Engineer: The target is the ssDNA binding protein from Wphvirus: MLQIVDNENNEGTLTITDAGDRLKFKVSDNNTDEQYSIKLGYKKLKKLSDKLTAFLNADESDIEDGTSIIIEKKTKFLEVEISYVDLGFVVGTMDGSRQGDWEVLTVQHHHIESIVKEIDDKLISLEEDLLNV

The starting minibinder is: MKIKIRLEIKKLEDGLHFFKAETEDGKLSFENEIFNKLKLKGGSDVAVKEVEIEVEPSWSKSLIIVRLRKALSKFKKEFKKQ

A model of the two together, with the target as the first chain:
Amino acid sequence: MLQIVDNENNEGTLTITDAGDRLKFKVSDNNTDEQYSIKLGYKKLKKLSDKLTAFLNADESDIEDGTSIIIEKKTKFLEVEISYVDLGFVVGTMDGSRQGDWEVLTVQHHHIESIVKEIDDKLISLEEDLLNV
Amino acid sequence: MKIKIRLEIKKLEDGLHFFKAETEDGKLSFENEIFNKLKLKGGSDVAVKEVEIEVEPSWSKSLIIVRLRKALSKFKKEFKKQ
């Protein structure tokens, strides 16, 4: 389990937990207990990890403001709003092709490193399970 | 520094609401249409609020938009408890 708390900017919490063949990402409001979660499996976890890793390896001068990583499922979405300074981590609902309600927190670059490590550890576990089929 | 932002929630039809947050100069905004259960004050079809948010001069447009999205989320919650 990984937990990241933002008490200063967006007053939110990101919680990442194991969910069988998936990883669960939950973003909650620190003041109201409102929360949204999404479960991501291997393919979407790999996509998210690859994109976050590319961001971590990019020079500051190469980071284009206004870029987002968006993972959409039928009823939920996860979005990371890329910024040179800090990042916005968003989980919310989908209503057809339209985003619905959401919660957000601000995360720092070192938090992204921890998130990538958590995802990659899960990917390794899932890859080991595939080999045992 | 502090910047003023304008928050708006507008009832379009039963269960459908328009959400907008924008900076005072109109250069940055976030908006969406969402099915949700809200009861606006006094039965009005529109709620508007101006708030100030703290930003740093070094912040990117994306980070400011993250703060707009959070301000809208907080504003929306004022009407869920009614």

Analyst: Every structure and binding effect described here is computed, not measured.

Engineer: The first trial is L63A+V66M+K76I. Binder L63 rests on target V85 and D86, V66 on target E81 and G88, and K76 pairs with target D101. What happens?

Analyst: The variant is expected to be a stronger binder and becomes the baseline. A63 keeps target V85, M66 additionally reaches target I82, L87 and T106, and I76 trades the salt bridge for target W102. Broader packing may explain the gain, though no replacement is isolated.

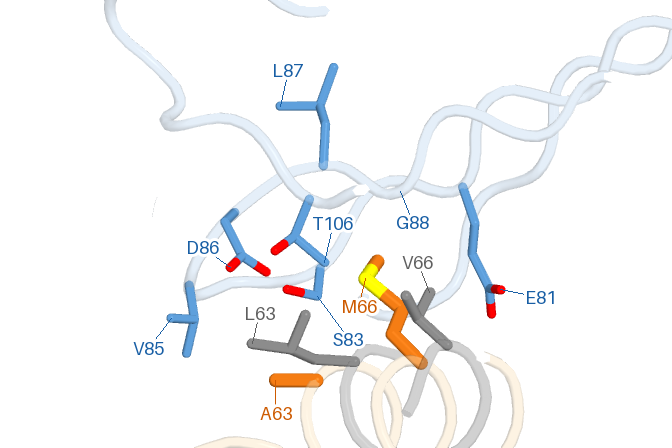
V66M and L63A, with old side chains gray and new ones orange, near target E81, V85 and T106 in blue. In every panel, a dashed line is a polar contact in that particular model; the discussion ignores those that don't recur across predictions.

Engineer: What about E33R+M66H? Binder E33 forms a salt bridge with target R98, and M66 has the packing just described.

Analyst: This is expected to enhance affinity, and both replacements carry forward. H66 hydrogen-bonds to target E81 and T106, while R33 only grazes target R98 and Q99. Satisfying those polar groups plausibly outweighs the lost salt bridge.

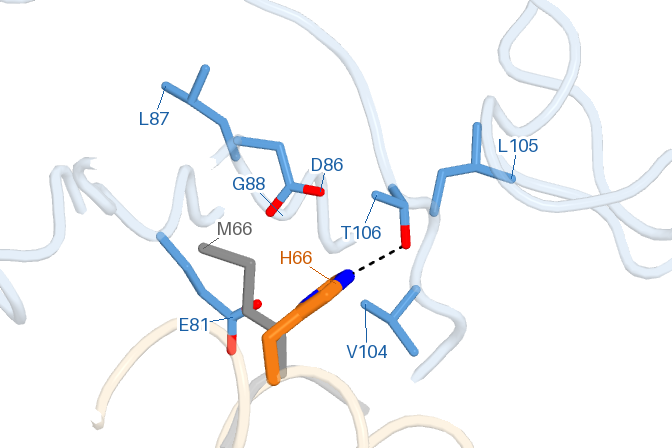
M66H beside target E81, G88 and T106.

Engineer: In F30E+I34V+K70H, binder F30 touches target W102, I34 touches target D101, and K70 engages target D6, E8, V104 and T106. How does it fare?

Analyst: It is predicted to be strongly deleterious, so the baseline stays. No reliable bound arrangement emerges. Placing a charge against tryptophan and losing lysine's salt bridges could both contribute.

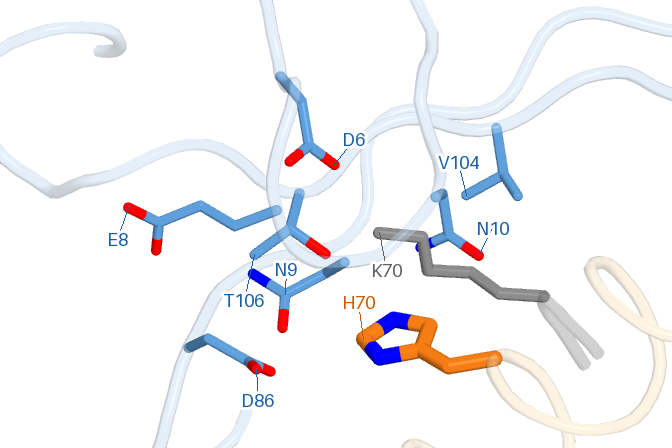
K70H near target D6, E8 and T106.

Engineer: And L16P+K74R? Binder L16 only brushes target R98, as K74 does target E11.

Analyst: A much weaker binder is expected. R74 gains a salt bridge with target E11, but P16 has no lasting contact, and binder R67 and K70 each lose a salt bridge. Proline, lacking a backbone hydrogen-bond donor, may disrupt the binder's second strand.

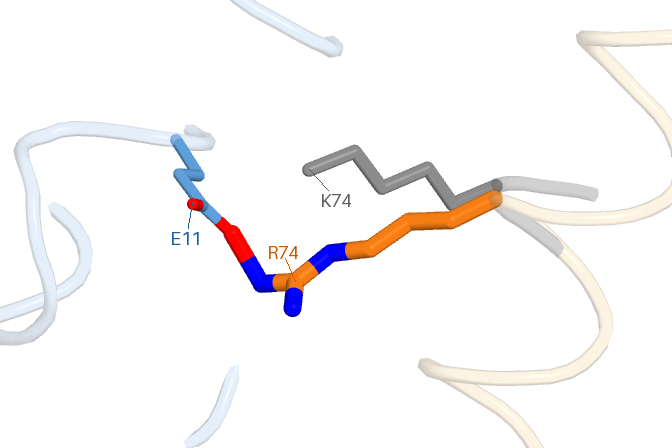
K74R beside target E11.

Engineer: Consider W59Y+H66I+R67L. Binder W59 lies against target V85, H66 bonds to target E81 and T106, and R67 pairs with target E8 and D86.

Analyst: That is expected to reduce affinity sharply. The binder cannot be placed with confidence, perhaps because isoleucine and leucine cannot supply the helix's polar links to this acidic surface.

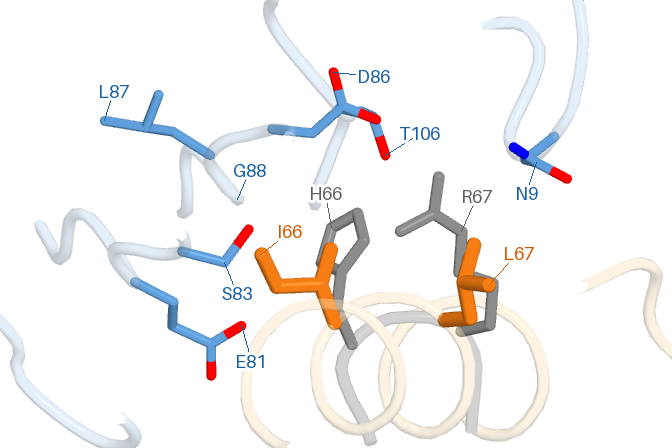
H66I and R67L near target E81, D86 and T106.

Engineer: What does F19V do alone? Binder F19, in the second strand, makes no consistent target contact.

Analyst: It is expected to enhance affinity greatly and joins the baseline. V19 packs against target W102, while binder F35 gains target T93 and M94, and binder N36 settles against target D101. The smaller side chain may let the sheet and neighboring loop fit more closely.

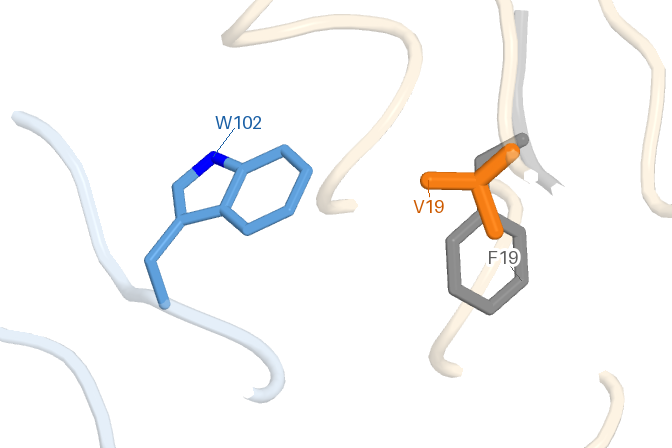
F19V beside target W102.

Engineer: How about R67E+R69E+K80L? Binder R67 pairs with target E8 and D86, R69 with target E79 and E81, and K80 with target E34 and D101.

Analyst: The combination is predicted to be highly deleterious. There is no dependable model of the complex. Removing three positive charges and adding two negative ones probably turns attraction into repulsion.

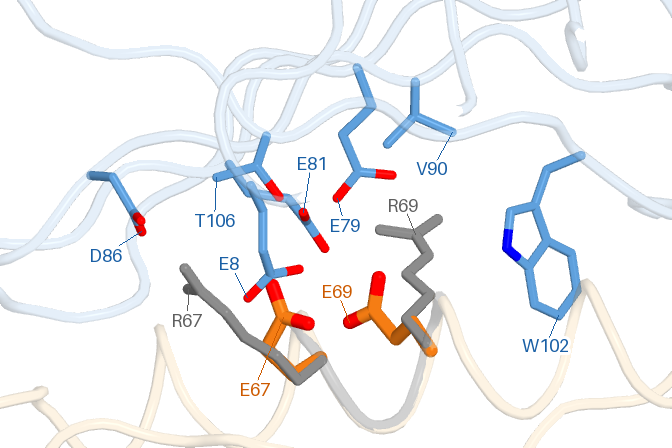
R69E and R67E, overlaid on the baseline's pose, near target E8, E79, E81 and D86.

Engineer: Take S60N+K61A+R67K. Binder S60 hydrogen-bonds to target D65 and S83, K61 skims target D65, and R67 bridges target E8 and D86.

Analyst: This is expected to be a far weaker binder. N60 merely rests on target D65, to which A61 bonds through its backbone, and K67 retains only target E8. Serine's compact hydroxyl and arginine's broad charged group may each serve two partners better than their substitutes can.

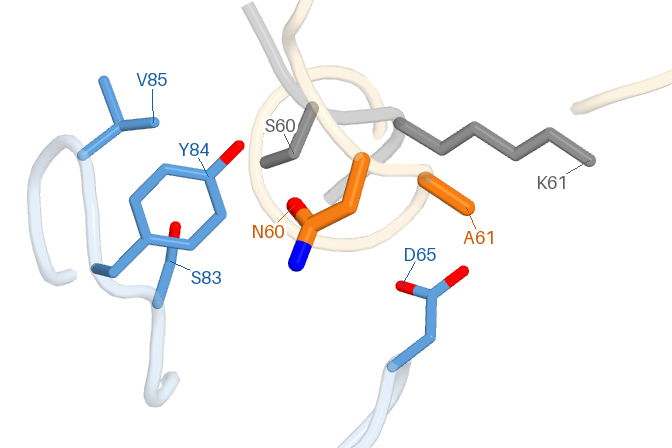
S60N and K61A near target D65 and S83.

Engineer: And S62A+R67K+R69P? Binder S62 bonds to target D65, both arginines hold their acidic partners, and R69 also leans on target V90 and W102.

Analyst: A large reduction in affinity is expected. The binder's placement is uncertain, but proline probably distorts the helix as well as removing R69's salt bridges.

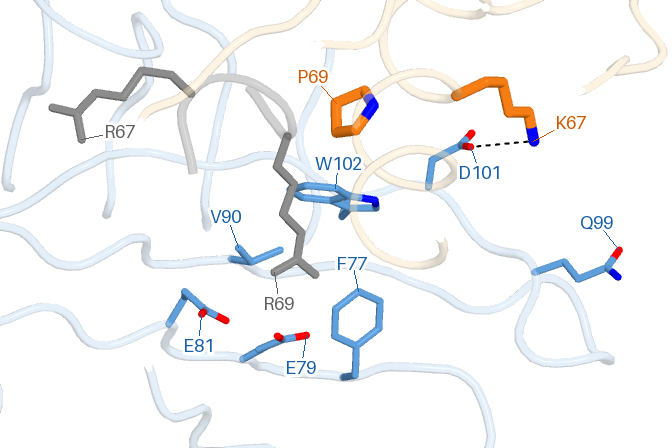
R69P and R67K, with target E79, E81 and W102.

Engineer: What of L16D+R33H+I34T? Binder L16 touches target R98, R33 sits near that same positive charge, and I34 covers target Q99 and G100.

Analyst: It is predicted to be markedly deleterious. D16 pairs with target R98, H33 packs there too, and T34 bonds to target D101. However, binder F35 loses target T93 and M94, and binder H66 loses its hydrogen bond to target E81. The new polar contacts apparently cannot compensate.

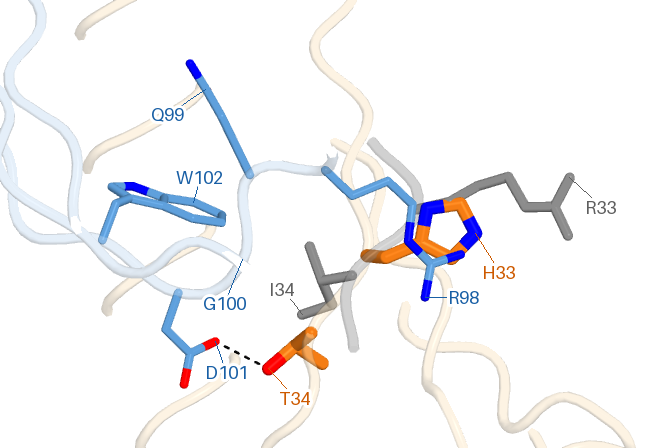
R33H and I34T near target R98, Q99 and D101.

Engineer: Next is R33E+S62G+H66Y. Binder R33 neighbors target R98, S62 bonds to target D65, and H66 to target E81 and T106.

Analyst: This is expected to reduce affinity substantially, despite restoring the starting glutamate. No trustworthy pose results. Glycine may loosen the start of the helix, and tyrosine may be too large for histidine's place.

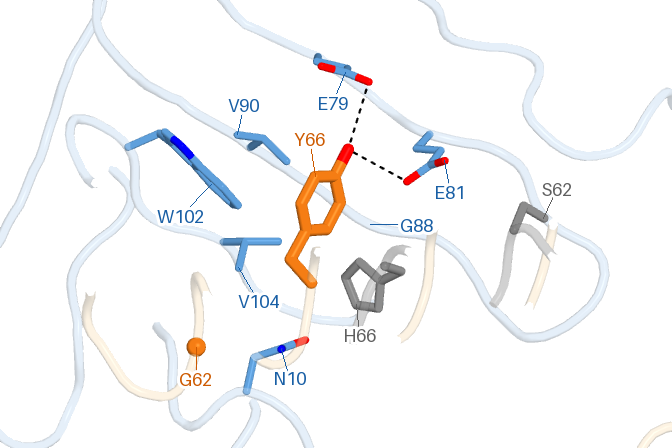
H66Y and S62G, with target E81, G88 and V104.

Engineer: What does R69E do by itself? Binder R69 pairs with target E79 and E81 and lies on target V90 and W102.

Analyst: It is expected to make a much weaker binder. E69 still touches target W102 but faces the like charge of target E81, and binder S60, S62 and A63 lose contacts. This single replacement suggests that the acidic pair needs a positive partner.

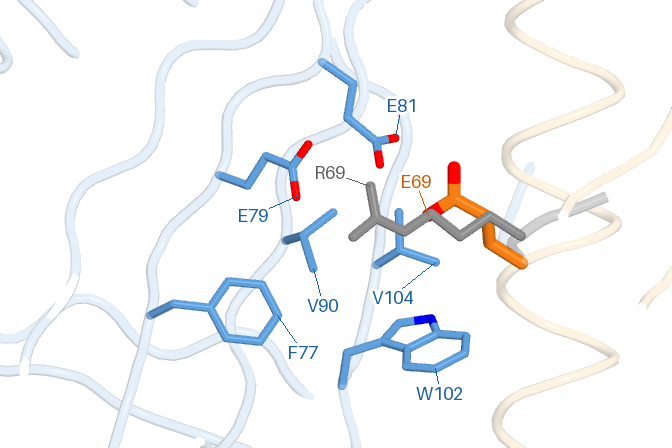
R69E beside target E79, E81 and W102.

Engineer: And F35I+N36G+A63S? Binder F35 spans target T93 to D95 and R98 to G100, N36 bonds to target D101, and A63 meets target V85.

Analyst: The set is predicted to be strongly deleterious. I35 keeps only target D95, G36 has no stable contact, and S63 hardly reaches the target. Lost packing in both loop and helix is a likely cause, perhaps worsened by glycine's flexibility.

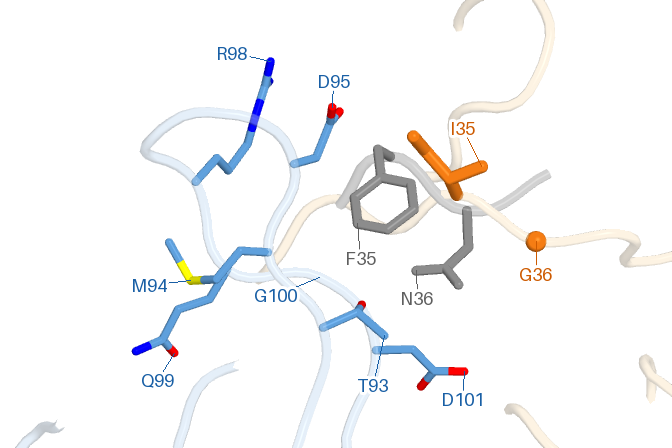
F35I and N36G near target D95, Q99 and D101.

Engineer: How does F35K+S62N+A63L compare? Binder F35 covers that same patch, S62 bonds to target D65, and A63 touches target V85.

Analyst: Affinity is expected to fall steeply. Without a credible pose, contacts cannot explain why. Losing the aromatic ring and enlarging two small helix residues are both candidates.

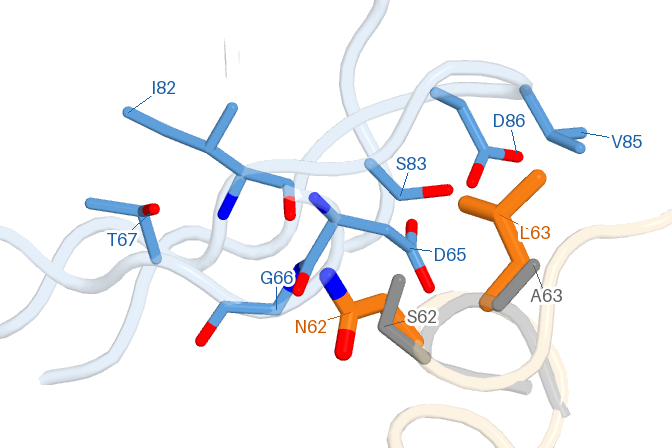
S62N and A63L, overlaid on the baseline's pose, near target D65, S83 and V85.

Engineer: Consider R67L+R69M+K80G. These binder residues all form salt bridges, and K80 also hydrogen-bonds to target Y36.

Analyst: A far weaker binder is predicted. The binder shifts: L67 meets target N10, M69 lies on target W102 and V104, and G80 disengages. Hydrophobic contact seems a poor substitute for charge pairing here, even without added repulsion.

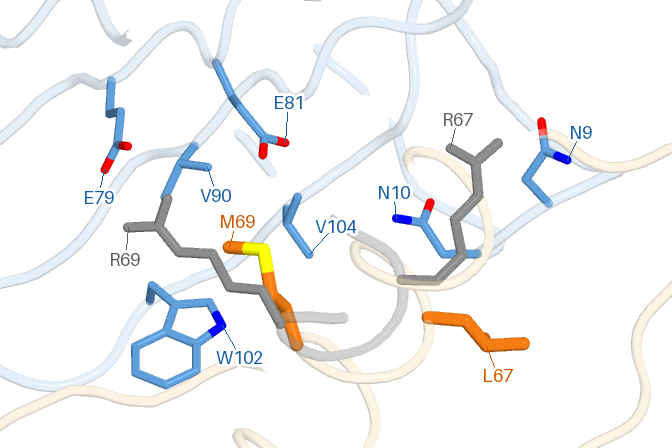
R69M and R67L near target N10, W102 and V104.

Engineer: What about N36T? Binder N36 touches target G100 and hydrogen-bonds to the backbone and side chain of target D101.

Analyst: It is predicted to be neutral, so the baseline stays. T36 makes no persistent contact, and binder F35 loses target T93 and M94. Those interactions appear dispensable, so they probably do not explain the benefit of F19V on their own.

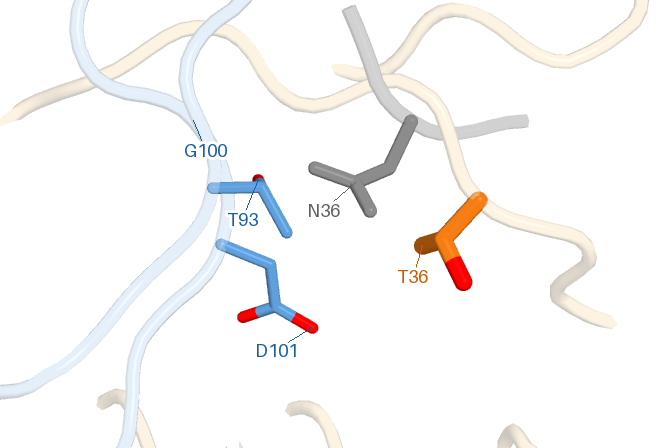
N36T near target T93, G100 and D101.

Engineer: And F35V+N36V+S73T? Binder F35 covers its patch and shares a backbone hydrogen bond with target Q99, N36 holds target D101, and S73 bonds to the backbone of target W102.

Analyst: Affinity is expected to stay about the same, and the baseline is unchanged. V35 keeps target D95, R98 and the Q99 backbone bond, V36 touches target D101, and T73 bonds to target W102 and touches V104. That backbone bond, absent in the variant containing F35I, may matter more than the ring.

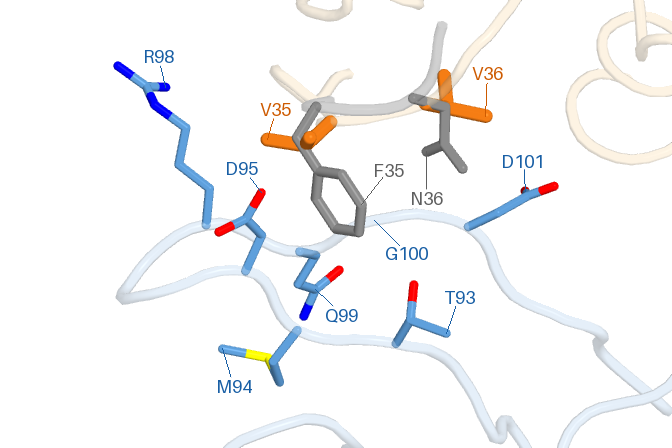
F35V and N36V near target D95, R98, Q99 and D101.

Engineer: Which design is best overall?

Analyst: The one carrying F19V+E33R+L63A+V66H+K76I, which is expected to be a much stronger binder than the start and has a confidently modelled interface: MKIKIRLEIKKLEDGLHFVKAETEDGKLSFENRIFNKLKLKGGSDVAVKEVEIEVEPSWSKSAIIHRLRKALSKFIKEFKKQ

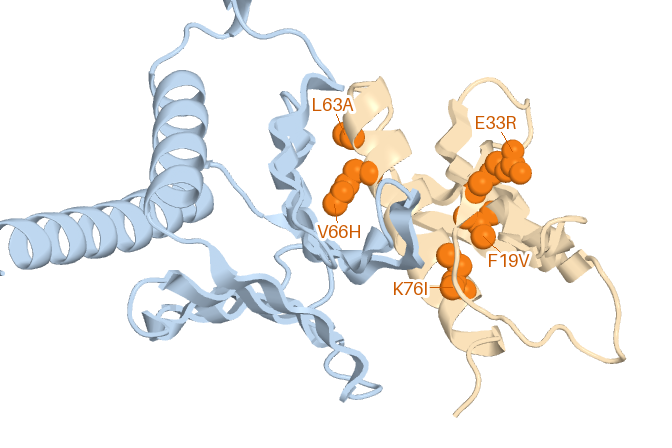
The whole complex, with the target pale blue, the binder pale orange and side chains that differ from the start as orange spheres.

Engineer: What does this target want from a binder?

Analyst: The predictions favor positive side chains facing its acidic surface. The clearest case is binder R69 against target E79 and E81, with support from combined replacements for binder R67, K70 and K80. They also favor hydrophobic packing around target W102 from binder V19, F30, L72 and I76, with valine much preferred to phenylalanine at 19.

Less certainly, they favor histidine at binder position 66 to bond with target E81 and T106, serines at 60 and 62 for target D65, and a small alanine at 63. Binder positions 35 and 36 tolerate some change, possibly provided the backbone still pairs with target Q99. The predictions argue against acidic or neutral substitutes for the helix's salt-bridging residues, charge against target W102, and proline within a strand or helix.